# Side-chain substitutions in a minibinder against F-box and leucine rich repeat protein 13

A phenylalanine on a short helix was the most distinctive residue of the chosen site on F-box and leucine rich repeat protein 13 from Archelosauria. It belonged to an aromatic patch beside an exposed strand. The starting 84-residue minibinder laid its fourth helix across this patch and paired its second strand with the target's. All structures and binding effects described here were predicted by computation, and none was measured.

Target sequence: MFVTVFQRFCQGAKDLEYCDVSYCFQLTNETVKALAFNCRQLTSLNIAGCHKMTDLCIQYLSGVCHYLHFLDISGCVHLTDKTLKYLWKGCTQLRILKMLYCKNITKQAVLKYSVKLEKQEYNDADPPSWLGYDSAGSVLTLNKKSRPGSEKAKSLSQNENKEAT

Starting binder: GKPLKVITVTKEDVVKLFGGSDDPAKLAEAVKKHGADTVLEKLMENSKDMRNLPDDAKELIREFIKENIKSGRFSFLKLRQRAN

Predicted complex (target, then binder):
């Protein structure tokens, strides 16, 4: 099972700085708990498209990952204004926050809690169908028409800390 | 300084292995057809860095590939850490 093996990997990877698990639909709040509590030096996290996440995962993350500079929660449709309050309290070094398709985060909360950010991306639009789930977090059937022509999920896979290649 | 250990499995890596189509359904079908062990072997053939990963990292990549086969959806795995 990927989730179990990932959690075990985190236990041996205390120095993890960068994690991109975008579009991993099986990940849950417990996955983020294991990642955050084991990998407290994390500076960059991308959980875009991880549609099972609720504010609880952000509460875990912000409670221990105080060096976080980048977070992408785009398409995490169940997150609410509480997420921003948790990040404001616990992730005081956060500089870049991406919140596309976060229908349950209000513009008012974004304005209130994002004053220290260098860059933010936000909308409260419905997730587009090529993300693979709807605004209620229900997974859509994958088929040949599931992807727009030239459009990619680049806003959800945008790498702020590109790996040296 | 400490060298960074990088684990990267992206859609681009898998697209490259199977002829360059980024159609998710075609990618999922190709991954399902070959199986997780074969995909991992092909990734290692094309990357010395992948071949030099420790066994726990290789196990993680294998289970990631199995999850993509099971779901029929392609996701991302990119991890970076300092070496001990």
């Amino acid at each position: 099972m990927f989730v179990t093996v990932f959690q075990r990997f985190c236990q041996g990877a205390k120095d993890l700085e960068y994690c991109d698990v975008s579009y991993c639909f099986q990940l849950t709040n417990e996955t983020v708990k294991a990642l955050a509590f084991n990998c407290r030096q994390l500076t960059s996290l991308n959980i875009a498209g991880c549609h099972k996440m609720t504010d609880l995962c952000i509460q875990y993350l912000s409670g221990v990952c105080h060096y976080l500079h980048f977070l992408d929660i785009s398409g995490c449709v169940h997150l609410t204004d509480k997420t921003l309050k948790y990040l404001w309290k616990g992730c005081t070094q956060l500089r870049i926050l991406k919140m596309l398709y976060c229908k349950n985060i209000t513009k008012q909360a974004v304005l209130k809690y994002s004053v220290k950010l260098e860059k933010q991306e936000y909308n409260d639009a419905d997730p587009p169908s090529w993300l693979g789930y709807d605004s209620a977090g229900s997974v859509l059937t994958l088929n040949k028409k599931s992807r727009p022509g030239s459009e990619k999920a680049k806003s959800l896979s945008q790498n702020e800390n590109k790996e040296a290649t | 300084g400490k060298p960074l250990k990088v684990i990267t499995v992206t859609k681009e890596d898998v697209v490259k292995l199977f002829g360059g189509s980024d159609d998710p359904a075609k990618l999922a079908e190709a991954v399902k057809k070959h199986g997780a062990d074969t995909v991992l072997e092909k990734l290692m053939e094309n990357s010395k860095d992948m071949r030099n990963l420790p066994d726990d990292a290789k196990e993680l990549i294998r289970e990631f590939i199995k999850e993509n086969i099971k779901s029929g959806r392609f996701s991302f795995l990119k991890l970076r850490q300092r070496a001990n």

That phenylalanine, target Phe9, met binder Asp56, Leu60 and Leu79. Each variant was compared with the parent sequence, meaning the best design up to that point.

## 1. Positions 63 and 67

With phenylalanine in place of Glu63 and arginine in place of Glu67, the binder ranked far worse. Glu63 had rested against target Met1, Phe2 and Val5, and Glu67 against target Gln26. The variant could not be placed reliably, so neither added bulk nor altered charge could be singled out as the cause.

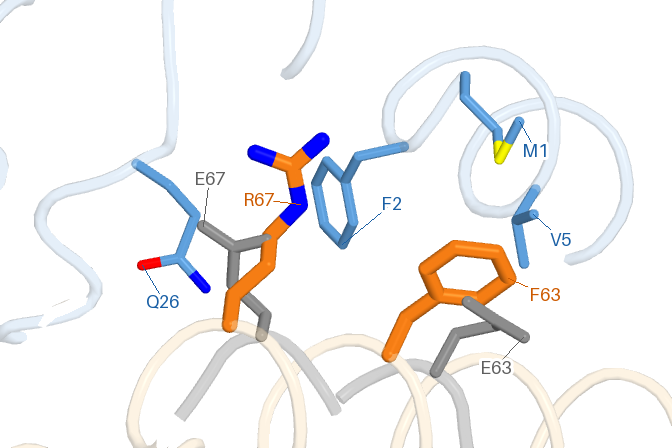
Phenylalanine in place of Glu63 and arginine in place of Glu67 near target Met1, Phe2, Val5 and Gln26, with old side chains gray, new ones orange and target residues blue. Here and below, any dashes link polar atoms that lie close in one sampled model; the text counts only contacts that most of the models share.

## 2. Position 74

Histidine in place of Phe74 left the ranking essentially unchanged, and the parent sequence was kept. The old loop residue only grazed target Tyr23, and the new one grazed Ser22 and Tyr23, suggesting that little depended on either ring.

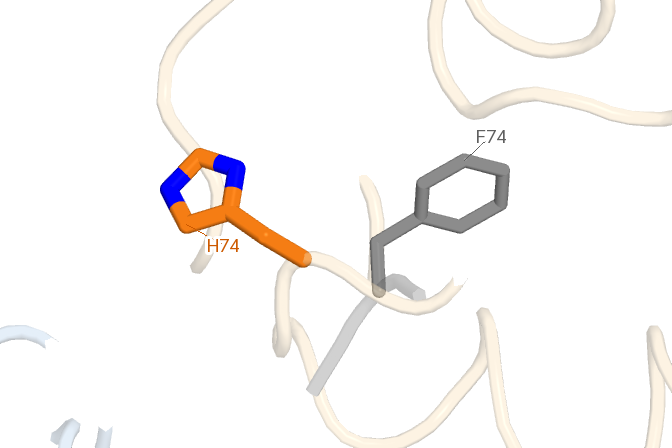
Histidine in place of Phe74, with the old binder overlaid on the new pose.

## 3. Positions 60, 77 and 81

Tyrosine in place of Leu60, glutamine in place of Leu77 and leucine in place of Gln81 gave a far poorer predicted binder. Leu60 had nestled among target Phe2, Val5, Phe6 and Phe9, Leu77 had brushed Phe2, and Gln81 had met Asp15 and Leu16. No dependable binding mode emerged. Tyrosine may have crowded the aromatic patch, although it was not tested alone.

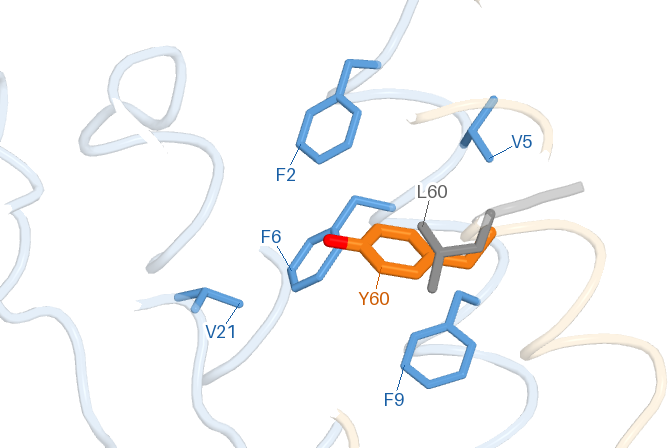
Tyrosine in place of Leu60 beside target Phe2, Val5, Phe6 and Phe9.

## 4. Positions 77 and 82

The variant with lysine in place of Leu77 and histidine in place of Arg82 was predicted to bind much worse, and its position on the target was uncertain. Lysine would have brought a charge near the hydrophobic target Phe2 and Val21, while histidine would probably have weakened the salt bridge to target Glu17. Either could have contributed.

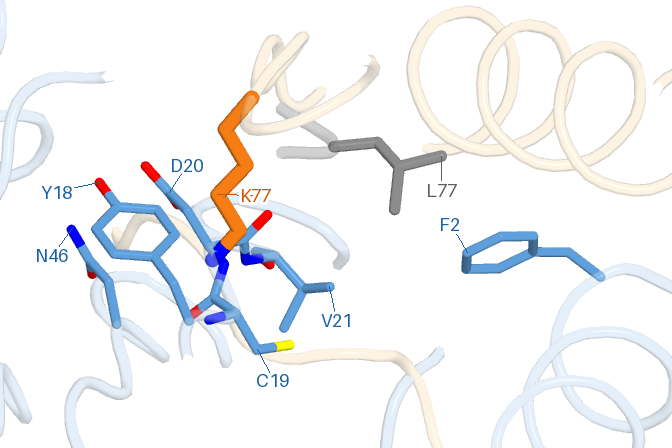
Lysine in place of Leu77, overlaid on the earlier pose near target Phe2, Asp20 and Val21.

## 5. Positions 34, 70 and 78

Glutamate in place of both His34 and Lys70, with arginine in place of Lys78, ranked better and became the parent sequence. Neither glutamate contacted the target steadily. Arg78 kept the lysine's packing on target Tyr18 and its backbone hydrogen bonding with Asp20, while binder Glu67 shifted from target Gln26 to Met1 and the Phe2 backbone. Arginine suits an aromatic and acidic neighbourhood, but its contribution was not isolated.

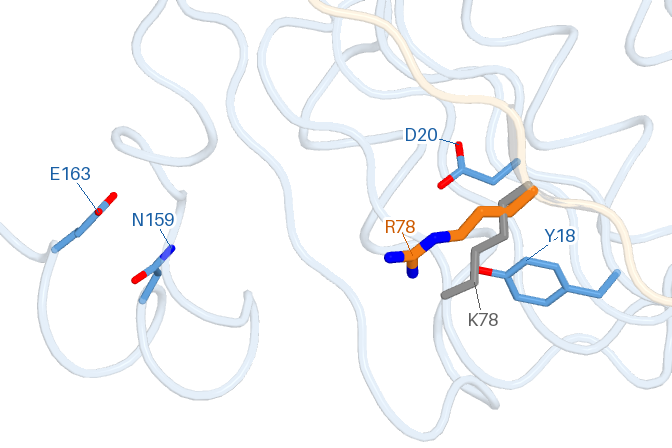
Arginine in place of Lys78 near target Tyr18 and Asp20.

## 6. Positions 60, 75 and 76

Combining tyrosine in place of Leu60 with asparagine in place of both Ser75 and Phe76 made the modelled interaction far weaker. The original loop residues had lain against target Tyr23, with Ser75 also touching Cys24, but the variant had no trustworthy pose. This second setback with Tyr60 strengthened the suspicion of crowding without proving it.

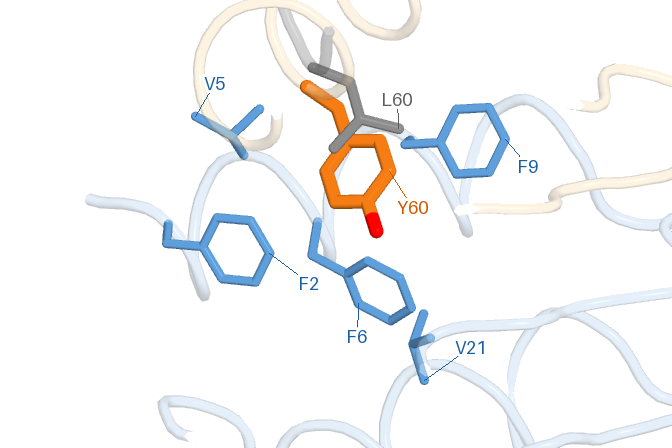
Tyrosine in place of Leu60 among target Phe2, Val5, Phe6, Phe9 and Val21.

## 7. Positions 79 and 81

Valine in place of Leu79, together with phenylalanine in place of Gln81, ranked far worse. The shorter valine still touched target Cys19 but no longer reached Phe9 or Leu16, both of which met binder Phe81 instead. Backbone hydrogen bonds to target Asp15, Glu17 and Ser22 disappeared, suggesting that the repacking disturbed the strand pairing.

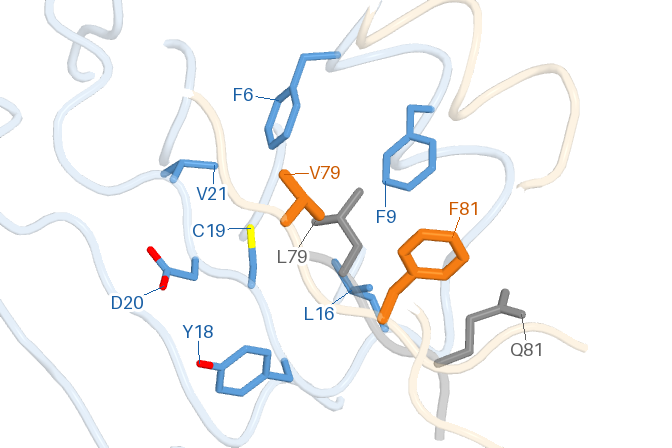
Valine in place of Leu79 and phenylalanine in place of Gln81 near target Phe9, Leu16 and Cys19.

## 8. Positions 76 and 81

Histidine in place of Phe76 and serine in place of Gln81 produced a better predicted binder, and both were carried forward. His76 gave up packing on target Tyr23 but added a hydrogen bond to Ser22 while preserving the backbone pairing there. Ser81 lost contact with target Leu16 and hydrogen-bonded to Asp15. Both ends of the strand thus gained polar contacts, a plausible shared explanation.

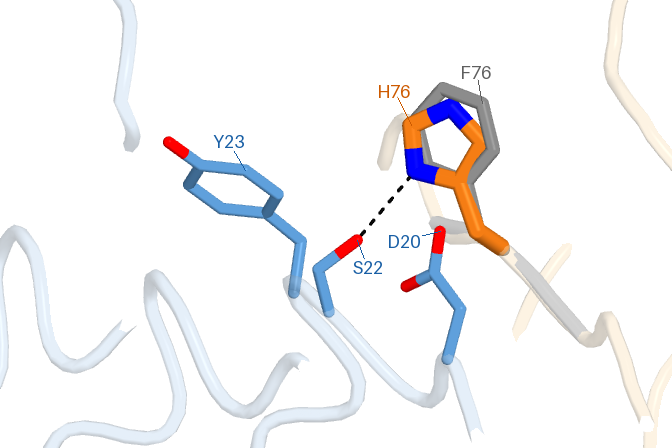
Histidine in place of Phe76 beside target Asp20, Ser22 and Tyr23.

## 9. Position 27

With alanine in place of Leu27, the binder ranked about the same, and the substitution was not retained. Neither residue on this second helix held a target contact. A salt bridge appeared between binder Arg78 and target Asp20 without any evident benefit.

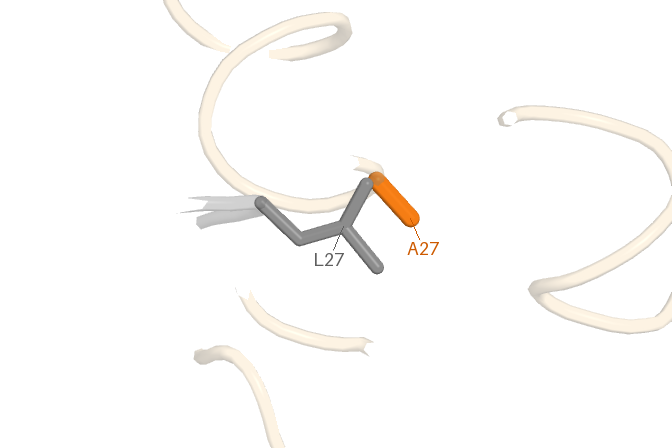
Alanine in place of Leu27, with no target residue close enough to draw.

## 10. Position 82

Lysine in place of Arg82 made little difference to predicted binding, so arginine stayed. Packing against target Glu17 was lost, but backbone hydrogen bonding with Asp15 survived. Either basic side chain apparently sufficed here.

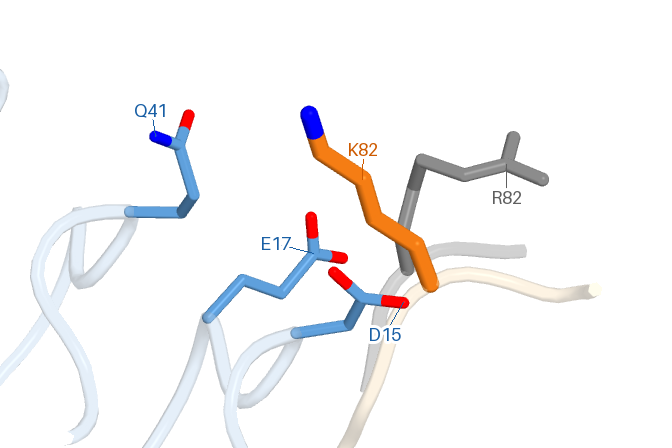
Lysine in place of Arg82 near target Asp15 and Glu17.

## 11. Positions 26, 30 and 48

The modelled interaction grew stronger with alanine in place of Lys26, glutamate in place of Ala30 and proline in place of Lys48, and all were kept. None of these positions contacted the target steadily, although binder Asn68 gained a hydrogen bond to target Gln26. Altered charge or a stiffer loop might have helped, but the contacts did not settle the cause.

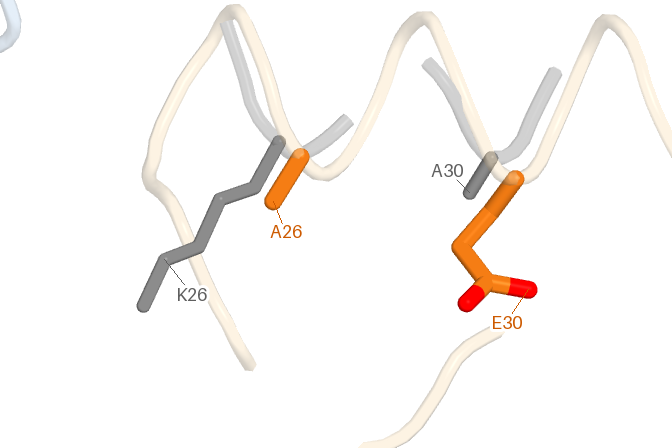
Alanine in place of Lys26 and glutamate in place of Ala30, with no target residue nearby.

## 12. Position 69

Alanine in place of Ile69 was predicted to bind better and entered the parent sequence. Neither side chain engaged the target, yet binder Leu79 gained contact with target Phe6, and binder Arg73 hydrogen-bonded to the target's Leu140 backbone. Losses included the salt bridge from binder Glu59 to target Arg8. The smaller residue may have let the fourth helix settle differently.

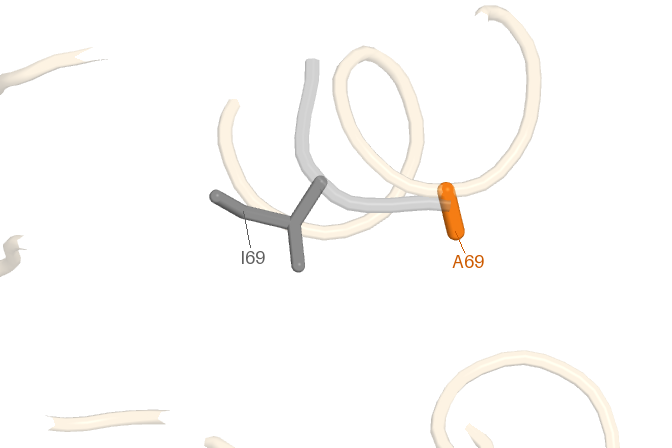
Alanine in place of Ile69, with the old binder superimposed on the new pose.

## 13. Positions 73 and 78

Lysine in place of Arg73 and histidine in place of Arg78 ranked much worse. Lys73 still touched target Phe25 but lost Leu142, and its hydrogen bond moved from the backbone of Leu140 to that of Leu131. His78 retained target Tyr18 and the backbone pairing, but lost its packing and salt bridge with Asp20. The reach and charge of arginine probably mattered at one or both positions.

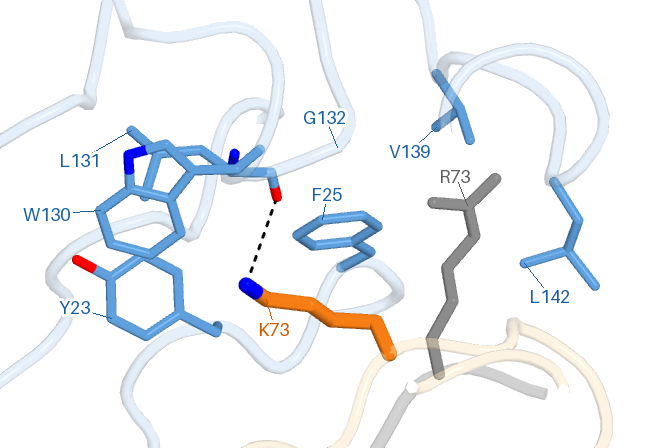
Lysine in place of Arg73 near target Phe25, Leu131 and Leu142.

## 14. Positions 13 and 25

Threonine in place of Asp13 and lysine in place of Ala25 ranked better, giving a new parent sequence. Both positions lay away from the interface, and binder Leu79 lost its contact with target Phe6. The contacts therefore did not explain the gain.

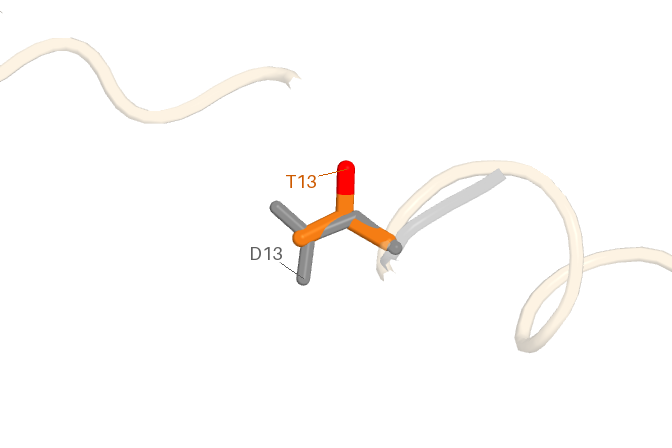
Threonine in place of Asp13, with no target residue within drawing range.

## 15. Positions 5, 44 and 67

Leucine in place of Lys5, with alanine in place of both Met44 and Glu67, was predicted to bind about as well as the parent sequence, which was retained. Leu5 newly reached target Phe9, whereas Ala67 lost the hydrogen bond to target Gln26 and only skimmed it and Phe2. Position 44 remained out of contact. The gain and loss may have cancelled, or both may have been minor.

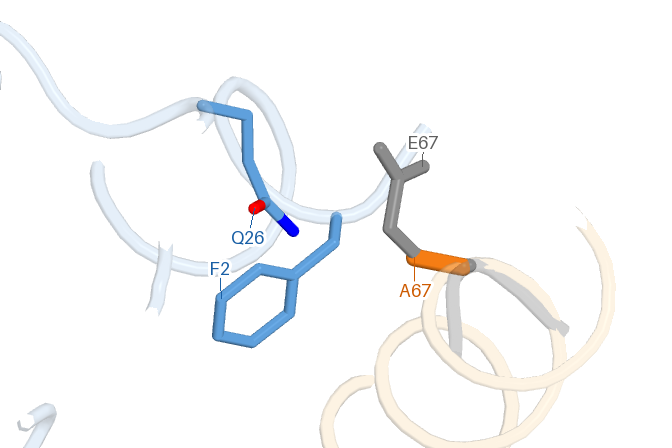
Alanine in place of Glu67 beside target Phe2 and Gln26.

## 16. Positions 7, 56 and 64

Leucine in place of Ile7, phenylalanine in place of Asp56 and tyrosine in place of Phe64 yielded a much poorer predicted binder. Binder Phe56 kept target Phe9 and added Gly12, and Tyr64 still met target Phe2. However, Leu7 lost a faint contact with Phe9, and binder Leu77 parted from Phe2. Extra bulk may have disturbed the fit, though these modest changes hardly explained so large a drop.

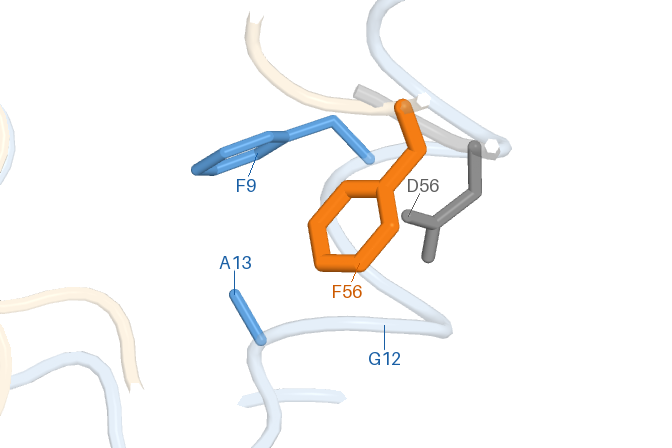
Phenylalanine in place of Asp56 near target Phe9, Gly12 and Ala13.

## 17. Positions 17, 46 and 47

Valine in place of Leu17, histidine in place of Asn46 and glutamine in place of Ser47 scarcely altered the ranking and were not adopted. None of these positions made a lasting target contact before or after.

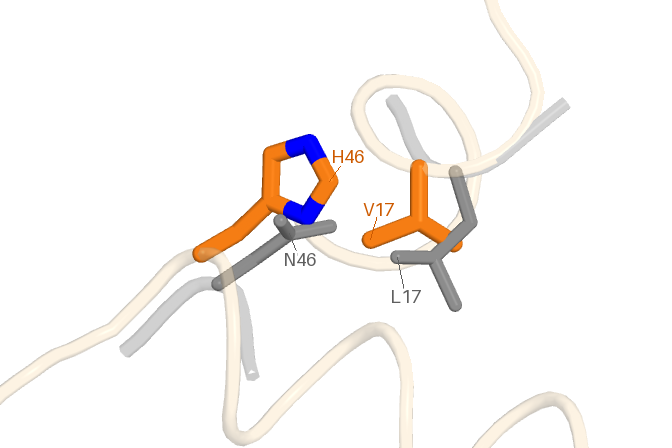
Valine in place of Leu17 and histidine in place of Asn46, with no target residue close by.

## The resulting design and the target's preferences

Variant 14 was the best overall. It accumulated the substitutions of variants 5, 8, 11, 12 and 14, ranked far better than the starting binder and had a confidently predicted interface.

Final binder: GKPLKVITVTKETVVKLFGGSDDPKALAEEVKKEGADTVLEKLMENSPDMRNLPDDAKELIREFIKENAESGRFSHLRLRSRAN

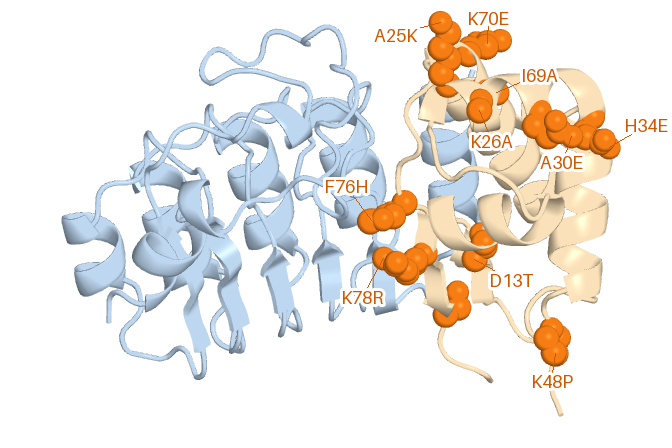
The final complex, with the target pale blue, the binder pale orange and side chains that differ from the start as orange spheres.

The predictions favored a close hydrophobic fit over target Phe2, Val5, Phe6 and Phe9, supplied by binder Leu60, Phe64, Leu77 and Leu79, with Asp56 and Glu63 alongside. They also favored intact backbone pairing along target Asp15 to Ser22, flanked by the hydrogen-bonding side chains of binder His76 and Ser81. Arginine was preferred at binder position 73, by target Phe25, and at 78, by target Tyr18 and Asp20, while position 82 accepted arginine or lysine. Away from the interface, alanine was favored over isoleucine at 69.

The changes to avoid, according to the predictions, were new aromatic residues at binder positions 56, 60 and 63, polar residues at 77, a shorter side chain at 79 and large hydrophobic residues at 81. Each appeared only alongside other substitutions, so these cautions remained inferences.